# Changing a nanobody against a Streptomyces DUF6011 protein

The target was a DUF6011 domain-containing protein from Streptomyces.

Target sequence: MGAPTIDWPELDAVEDGYYAILDPDDQSTVTYWRRVRTPRVNSLRAWPAKACYGPPIPLRSQLPENPGARIEFVSAWSKKRRTYLDRIVSAIAAQPEVAARCFADLRTRCWSCGRALRDETSKTLGIGPECRSGMDPAALARYCTPEVGKAHAAHLATLRAALPAAGR

Starting nanobody, numbered sequentially rather than by an antibody scheme: QVQLVESGGGLVQAGGSLRLSCAASGSIFSTYKMGWYRQAPGKQRDFLAVIRSSGRAAYADSVKGRFTISRDNAKNTAYLQMNSLKVEDTAVYYCAAILEGSPFTSYWGQGTQVTVSS

Modelled complex:
């Protein structure tokens, strides 16, 4: 049983795994997120671990020296960051299967465990053989419906249009 | 990453007191608040108290006046002082570290059992 979600109940329905969505603050940037829910951790975090999306985390040198002003500054930053993360959660939770498949397509990695995908079956499904061997066949088939496929293709096209042109 | 370890649980008679500790490892910038929750068998995990890095605290109505949350930022430790304990306070008590302004990231301890006998 995983740790409870304190806010954002829509995250309770988002399975552990990896997701790709367009940055709500920058239409030219794709963002990647890792969902983790264990007895010790409940999170939706930027991926890779060093990625920084949304309002920048303040450097110590950017904090006001006055204690009252510092509290106000951190509070304002926290509010902006919360608003940004509300939009991230909403985007993922709207169609999590779609965002997960797009992660796998863009990164060539399993949307469940994040490992590189090597064979064509795994690349087509977005999920590696070990992860899919433990999955209910009906649950796996849900990712392959015409409705999910259409939404997946549309979302992927949007994300690819946001990426820099390849011709370097 | 934050790792949390609770301690101080045990068996106590009704009317008694206990002090729980939650030692945090890892970097805690002023963006984390510390909280205490509890879970009785078969029930959902209930909020008890939270304390911000500033020292501002908030409590669930069920424990106001009996429980006091505190923190020592230099030691990266949060405390829950529990007084006037009742049998219905029997539960596993959990510590949480919650990123201020971004509460969908939380870290949790393993829990410590508190049993109040009459």
């Amino acid at each position: 049983m995983g740790a409870p979600t304190i806010d954002w109940p829509e995250l309770d329905a988002v399975e552990d795994g990896y997701y790709a969505i367009l940055d709500p603050d920058d239409q030219s940037t794709v963002t990647y997120w890792r969902r983790v829910r264990t007895p010790r951790v409940n999170s939706l975090r930027a991926w890779p671990a060093k990625a920084c999306y949304g309002p920048p985390i303040p450097l110590r040198s950017q904090l006001p020296e006055n204690p009252g002003a510092r509290i106000e500054f951190v509070s304002a930053w926290s509010k902006k960051r919360r608003t940004y993360l509300d939009r991230i959660v909403s985007a993922i939770a709207a169609q999590p299967e779609v965002a997960a498949r797009c992660f796998a397509d863009l990164r060539t990695r399993c949307w469940s465990c994040g490992r590189a995908l090597r064979d064509e079956t795994s690349k087509t499904l977005g999920i590696g053989p070990e992860c899919r061997s433990g999955m209910d066949p009906a649950a796996l088939a849900r990712y392959c419906t015409p409705e999910v496929g259409k939404a997946h293709a549309a979302h992927l096209a949007t994300l690819r249009a946001a990426l820099p042109a390849a011709g370097r | 990453q934050v790792q949390l370890v609770e301690s101080g649980g045990g068996l106590v008679q009704a009317g008694g007191s206990l002090r729980l500790s939650c030692a945090a490892s890892g970097s805690i910038f002023s963006t984390y608040k510390m909280g205490w929750y509890r879970q009785a068998p078969g029930k959902q995990r209930d909020f008890l108290a939270v304390i911000r890095s500033s020292g501002r605290a908030a409590y669930a109505d069920s424990v106001k006046g009996r429980f006091t949350i505190s923190r020592d930022n230099a030691k990266n430790t949060a405390y829950l002082q529990m007084n006037s304990l009742k049998v219905e306070d029997t539960a596993v008590y959990y510590c949480a570290a919650i990123l201020e302004g971004s509460p969908f990231t939380s870290y949790w301890g393993q829990g410590t059992q508190v049993t109040v006998s009459s």

Every structure and outcome here came from computational prediction, not from an experiment.

## Phe104Glu, Thr105Glu and Tyr107Met

The binder's CDR3 loop received Phe104Glu, Thr105Glu and Tyr107Met, and the modelled interface deteriorated. In the starting design, which served as the baseline, Phe104 lay in a hydrophobic patch formed by target Trp8, Leu11, Leu44, Leu85 and Val89. Binder Thr105 and Tyr107 rested on Ser43 and Val41, respectively, along a target strand. The variant could not be placed reliably. Burying a glutamate in that patch was probably costly, although the changes were not tested separately.

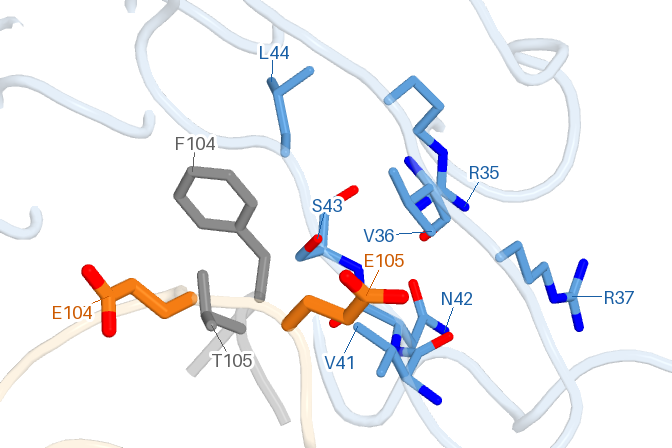
Phe104Glu and Thr105Glu are laid onto the baseline pose near target Val41, Ser43 and Leu44, with old side chains gray, new ones orange and target residues blue. The close-ups each come from a single predicted structure, whose polar contacts are dashed; some don't hold up in repeat predictions, and the text doesn't count them.

## Ser102Ile, Phe104Val and Thr105Met

The calculation disfavored Ser102Ile, Phe104Val and Thr105Met. Binder Ser102 had no consistent partner to lose, whereas Phe104 and Thr105 both touched the target. Valine may have been too short for the hydrophobic patch, but no dependable pose emerged to confirm this.

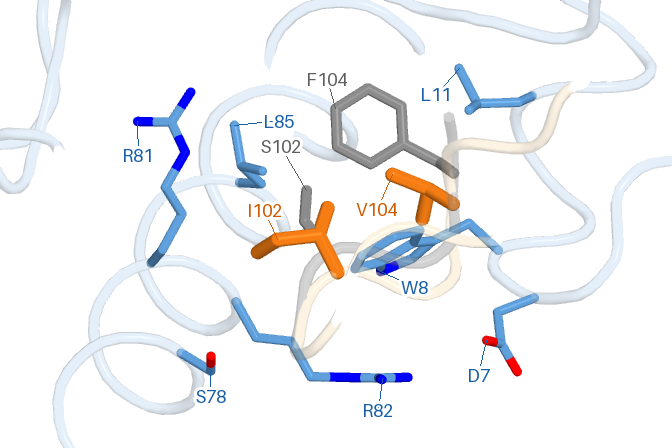
Phe104Val and Ser102Ile are overlaid on the baseline pose near target Trp8, Leu11, Arg81 and Leu85.

## Gly101Ala

With Gly101Ala in CDR3, the modelled interface improved, and this variant became the baseline. Both glycine and alanine only grazed target Arg81, so direct contacts did not explain the gain. Alanine restricts backbone motion more than glycine does and may have steadied the loop.

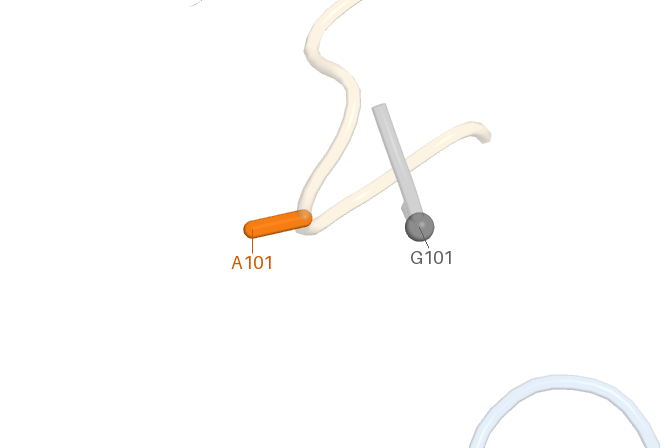
Gly101Ala is shown with the old binder laid onto the new pose and no target residue close enough to draw.

## Phe104Trp, Thr105Gln and Tyr107Gln

Together, Phe104Trp, Thr105Gln and Tyr107Gln were expected to reduce affinity greatly. In the new baseline, binder Phe104 touched target Trp8, Trp33, Leu44, Leu85 and Val89. The variant's placement was uncertain. Tryptophan may have crowded this site, and the polar glutamines may have fitted poorly against target Ser43 and Val41.

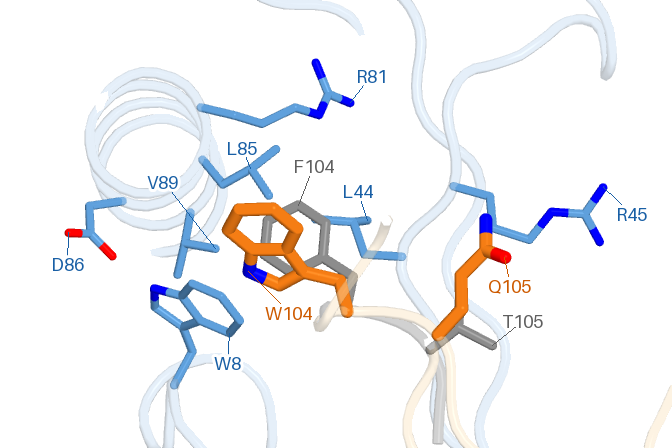
Phe104Trp and Thr105Gln are superimposed on the baseline pose beside target Trp8, Leu44, Arg45 and Leu85.

## Phe104Tyr and Ser106Thr

Pairing Phe104Tyr with Ser106Thr made the nanobody much less likely to bind, by the model, which found no convincing arrangement for the complex. Tyrosine would have brought a hydroxyl into largely nonpolar surroundings. Binder Ser106 had formed a main-chain hydrogen bond with target Asn42, which a branched threonine might have disturbed. Either change could have been responsible.

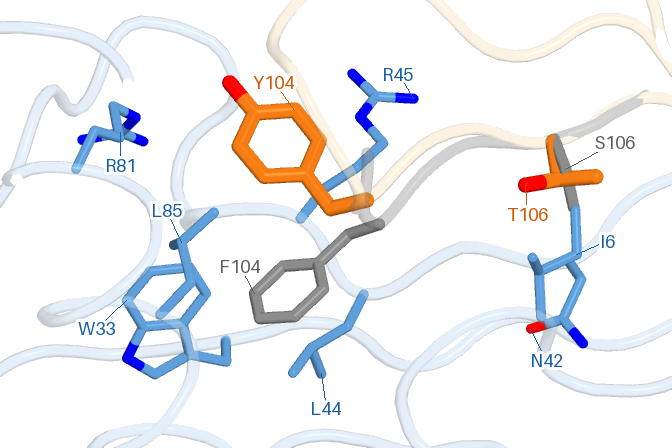
Phe104Tyr and Ser106Thr are laid onto the baseline pose near target Trp33, Asn42, Leu44 and Leu85.

## Phe104Val, Thr105Gln and Ser106Phe

The combination of Phe104Val, Thr105Gln and Ser106Phe was strongly disfavored by the calculation. It removed bulk from the hydrophobic patch and added a large ring where the binder's backbone paired with target Asn42. Both were plausible liabilities, but the new contacts could not be established.

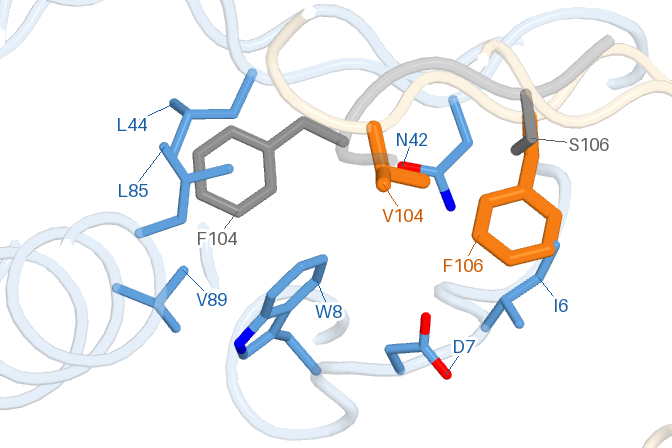
Phe104Val and Ser106Phe are overlaid on the baseline pose among target Ile6, Trp8, Asn42 and Leu44.

## Phe104Leu, Ser106Phe and Tyr107Phe

After Phe104Leu, Ser106Phe and Tyr107Phe, the modelled interface deteriorated sharply. Leucine kept binder position 104 hydrophobic, and phenylalanine preserved the ring that had met target Val41. Enlarging binder Ser106 was the most drastic change chemically, but without a trustworthy pose or separate tests it remained only a suspect.

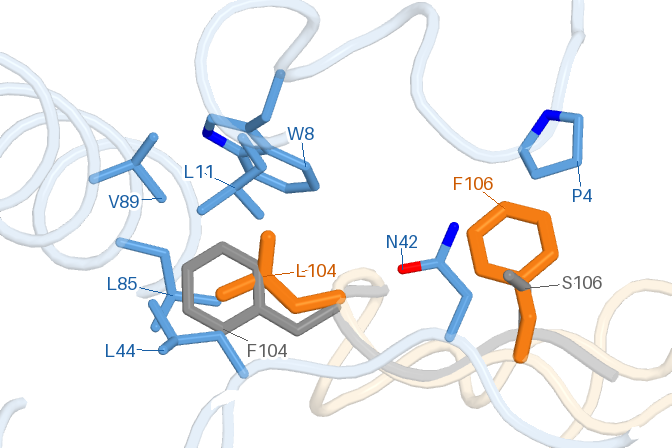
Phe104Leu and Ser106Phe appear with target Pro4, Trp8, Asn42, Leu44 and Leu85.

## Phe104Ile, Ser106Ile and Tyr107Gln

A variant carrying Phe104Ile, Ser106Ile and Tyr107Gln was far less likely to bind, by the model, and had no well-defined pose. Isoleucine branches next to the backbone, which may have suited neither the hydrophobic patch nor the pairing with target Asn42. Glutamine also removed the ring that had rested on target Val41.

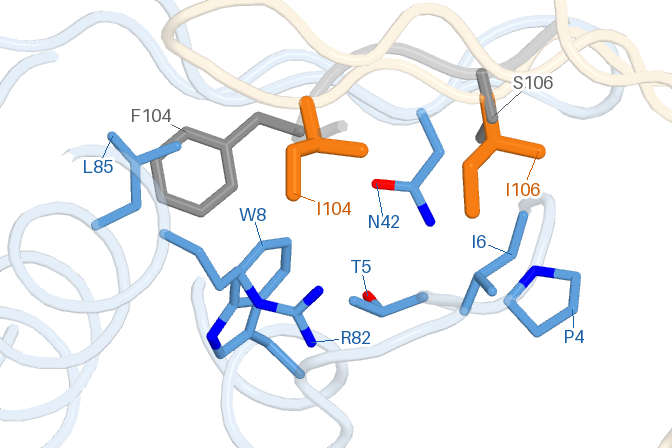
Phe104Ile and Ser106Ile are superimposed on the baseline pose near target Ile6, Trp8, Asn42 and Leu85.

## Ile98Arg and Phe104Leu

The CDR3 changes Ile98Arg and Phe104Leu were expected to enhance affinity greatly, and both entered the baseline. Binder Ile98 had simply leaned on target Ile6. Arginine kept that contact, hydrogen-bonded to the Ile6 backbone and formed a salt bridge with target Asp7. Its nonpolar stem and charged tip suited a target loop with adjacent hydrophobic and acidic residues.

Binder Leu104 lost target Trp33 but retained Trp8, Leu44, Leu85 and Val89, and gained a main-chain hydrogen bond with Leu44. Further hydrogen bonds joined the backbone of binder Ala101 to target Arg81, and binder Thr105 to target Arg45. Neither change could take sole credit, but leucine was evidently acceptable at 104 in this setting.

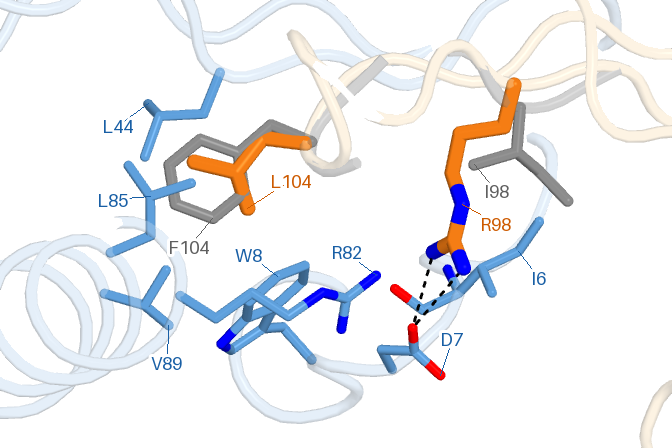
Phe104Leu and Ile98Arg are shown with target Ile6, Asp7, Trp8, Leu44 and Leu85.

## Thr105Ile

On its own, Thr105Ile was heavily disfavored by the calculation. Binder Thr105 had touched target Ser43 and hydrogen-bonded to target Arg45, while the variant gave no reliable pose. Losing the hydroxyl may have mattered in this particular version of the loop.

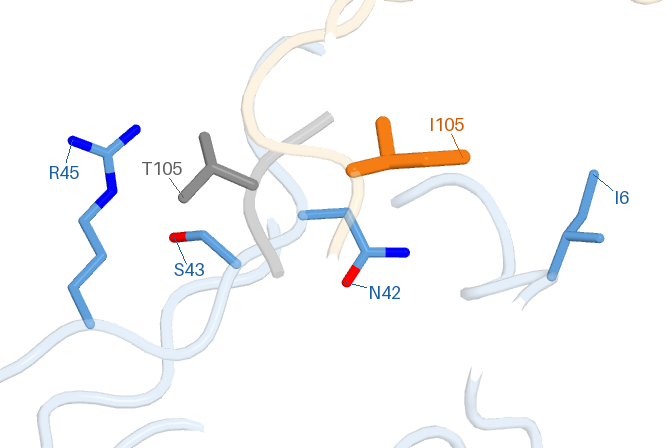
Thr105Ile appears beside target Ile6, Asn42, Ser43 and Arg45.

## Ile28Thr, Ala101Ser and Thr105Ile

When Ile28Thr in CDR1 accompanied Ala101Ser and Thr105Ile, the modelled interface deteriorated severely. Binder Ile28 had made no lasting contact, and Ala101 had bonded to target Arg81 through its backbone, which serine could in principle also do. The variant's contacts were unresolved, but the added changes did not rescue Thr105Ile.

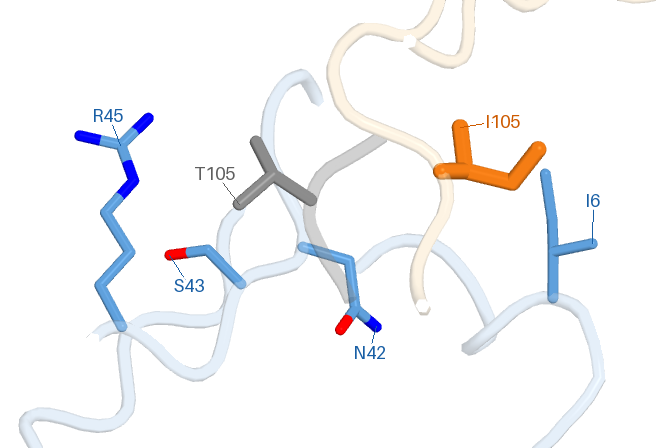
Thr105Ile is laid onto the baseline pose near target Asn42, Ser43 and Arg45.

## Arg98Ser and Pro103Asp

Arg98Ser with Pro103Asp was expected to reduce affinity substantially. The short serine lost the salt bridge to target Asp7 and the hydrogen bond to Ile6, merely brushing both residues. Binder Pro103 had nestled against target Trp8 and Leu85, which aspartate scarcely touched, and framework Tyr37 lost contact with target Ile6. New interactions, from binder Lys33 to target Asp7 and from binder Ser102 to target Trp77 and Arg81, did not compensate.

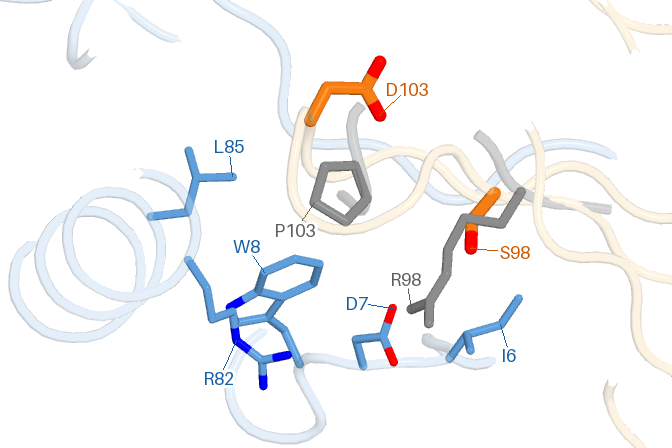
Arg98Ser and Pro103Asp are shown with target Ile6, Asp7, Trp8 and Leu85.

## Ile28Thr, Ser102Glu and Thr105Ile

The calculation favored Ile28Thr, Ser102Glu and Thr105Ile, and all three joined the baseline. Binder Ile105 lay against target Ser43 and Arg45, replacing threonine's hydrogen bond with packing, while binder Arg98 lost its hydrogen bond to target Ile6. Binder positions 28 and 102 had no stable partners before or after, so the contacts did not explain the improvement.

Both disfavored variants with Thr105Ile had lacked Glu102. Its negative charge may have helped at a distance, given the target's Arg81 and Arg82, but Ser102Glu was never tested alone.

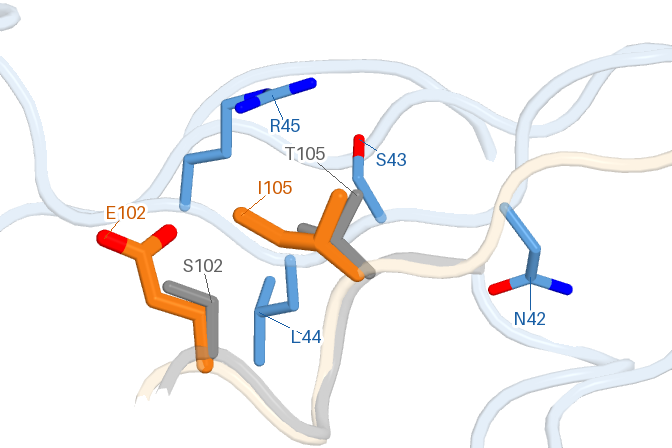
Thr105Ile and Ser102Glu appear with target Asn42, Ser43, Leu44 and Arg45.

## Leu104Ile and Tyr107Phe

Leu104Ile and Tyr107Phe left the nanobody less likely to bind, by the model. Binder Ile104 touched target Leu11 instead of Val89 and lost the main-chain bond with Leu44. Binder Phe107 still met target Val41 but lacked the hydrogen bond that Tyr107 made to target Arg45 in this baseline. Target Arg81 gained a salt bridge with binder Glu102 while losing its bond to Ala101.

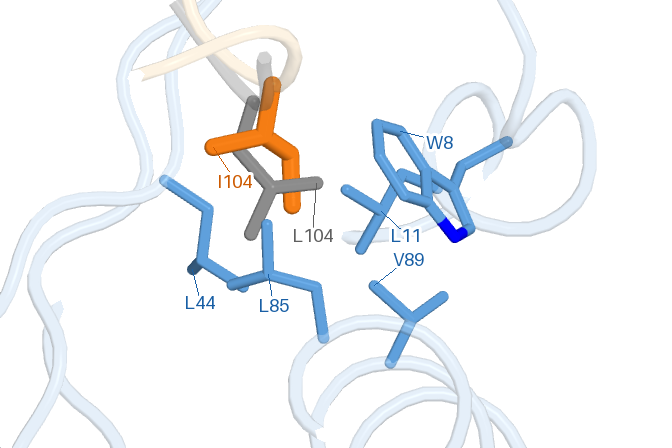
Leu104Ile is shown among target Trp8, Leu11, Leu44, Leu85 and Val89.

## Arg98Ile, Leu104Phe and Ile105Thr

Arg98Ile, Leu104Phe and Ile105Thr restored three starting residues, and the modelled interface deteriorated greatly. Binder Ile98 kept target Ile6 but could not pair with Asp7. Binder Phe104 retained the backbone bond with target Leu44, yet exchanged the helical Leu85 and Val89 for Thr5, Leu11, Asn42 and Ser43. Binder Thr105 touched only target Ser43, and the bond from Ala101 to target Arg81 disappeared. The lost salt bridge and altered packing probably both contributed.

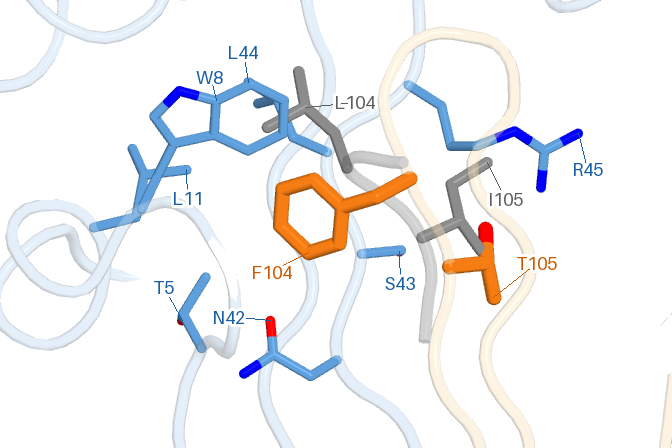
Leu104Phe and Ile105Thr appear near target Trp8, Leu11, Ser43, Leu44 and Arg45.

## Leu104Ile

Made alone, Leu104Ile was expected to reduce affinity. Isoleucine again traded target Val89 for Leu11, and the backbone bonds from binder position 104 to target Leu44 and from binder Ala101 to target Arg81 were again lost. Because leucine and isoleucine are isomers, the result pointed to shape: branching beside the main chain probably hindered the loop's fit.

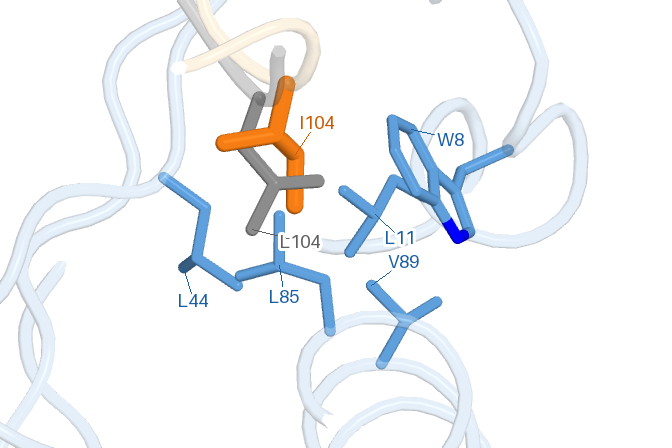
The single change Leu104Ile is drawn with target Trp8, Leu11, Leu44, Leu85 and Val89.

## The resulting design

The best design carried Ile28Thr, Ile98Arg, Gly101Ala, Ser102Glu, Phe104Leu and Thr105Ile. The calculation strongly favored it over the start and predicted its interface with confidence.

Final sequence: QVQLVESGGGLVQAGGSLRLSCAASGSTFSTYKMGWYRQAPGKQRDFLAVIRSSGRAAYADSVKGRFTISRDNAKNTAYLQMNSLKVEDTAVYYCAARLEAEPLISYWGQGTQVTVSS

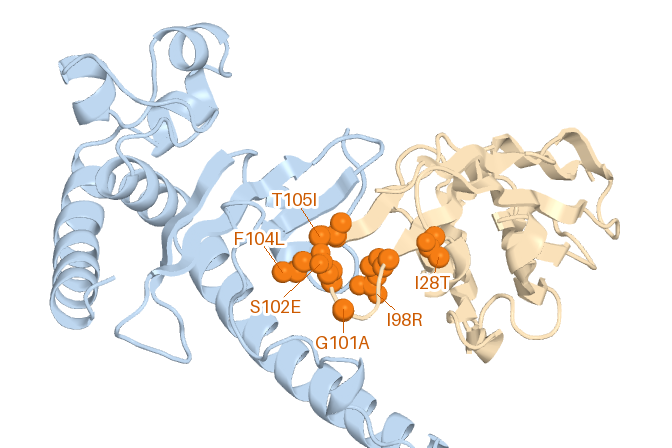
The whole final complex shows the target in pale blue, the binder in pale orange and side chains that differ from the start as orange spheres.

Against this target, the predictions favored a CDR3 that ran along the target strand while covering the adjacent hydrophobic patch. Binder Leu104, Ser106 and framework Trp108 made main-chain bonds with target Leu44, Asn42 and Arg40, respectively. Binder Pro103 and Leu104 covered target Trp8 and Leu85, and binder Tyr107 engaged target Val41 and Arg45. The binder's framework Tyr37, Arg45 and Trp108 supported the target's N-terminal loop.

The preferred binder side chains were arginine at 98, reaching target Asp7 despite lying near the like-charged Arg82, alanine at 101, and leucine at 104. Isoleucine at 105 was favored only alongside Thr28 and Glu102. The predictions argued directly against isoleucine at 104. With less certainty, because the changes came in groups, they also discouraged small, charged or oversized residues there, shortening Arg98, acid at 103, enlarging Ser106 and replacing Tyr107.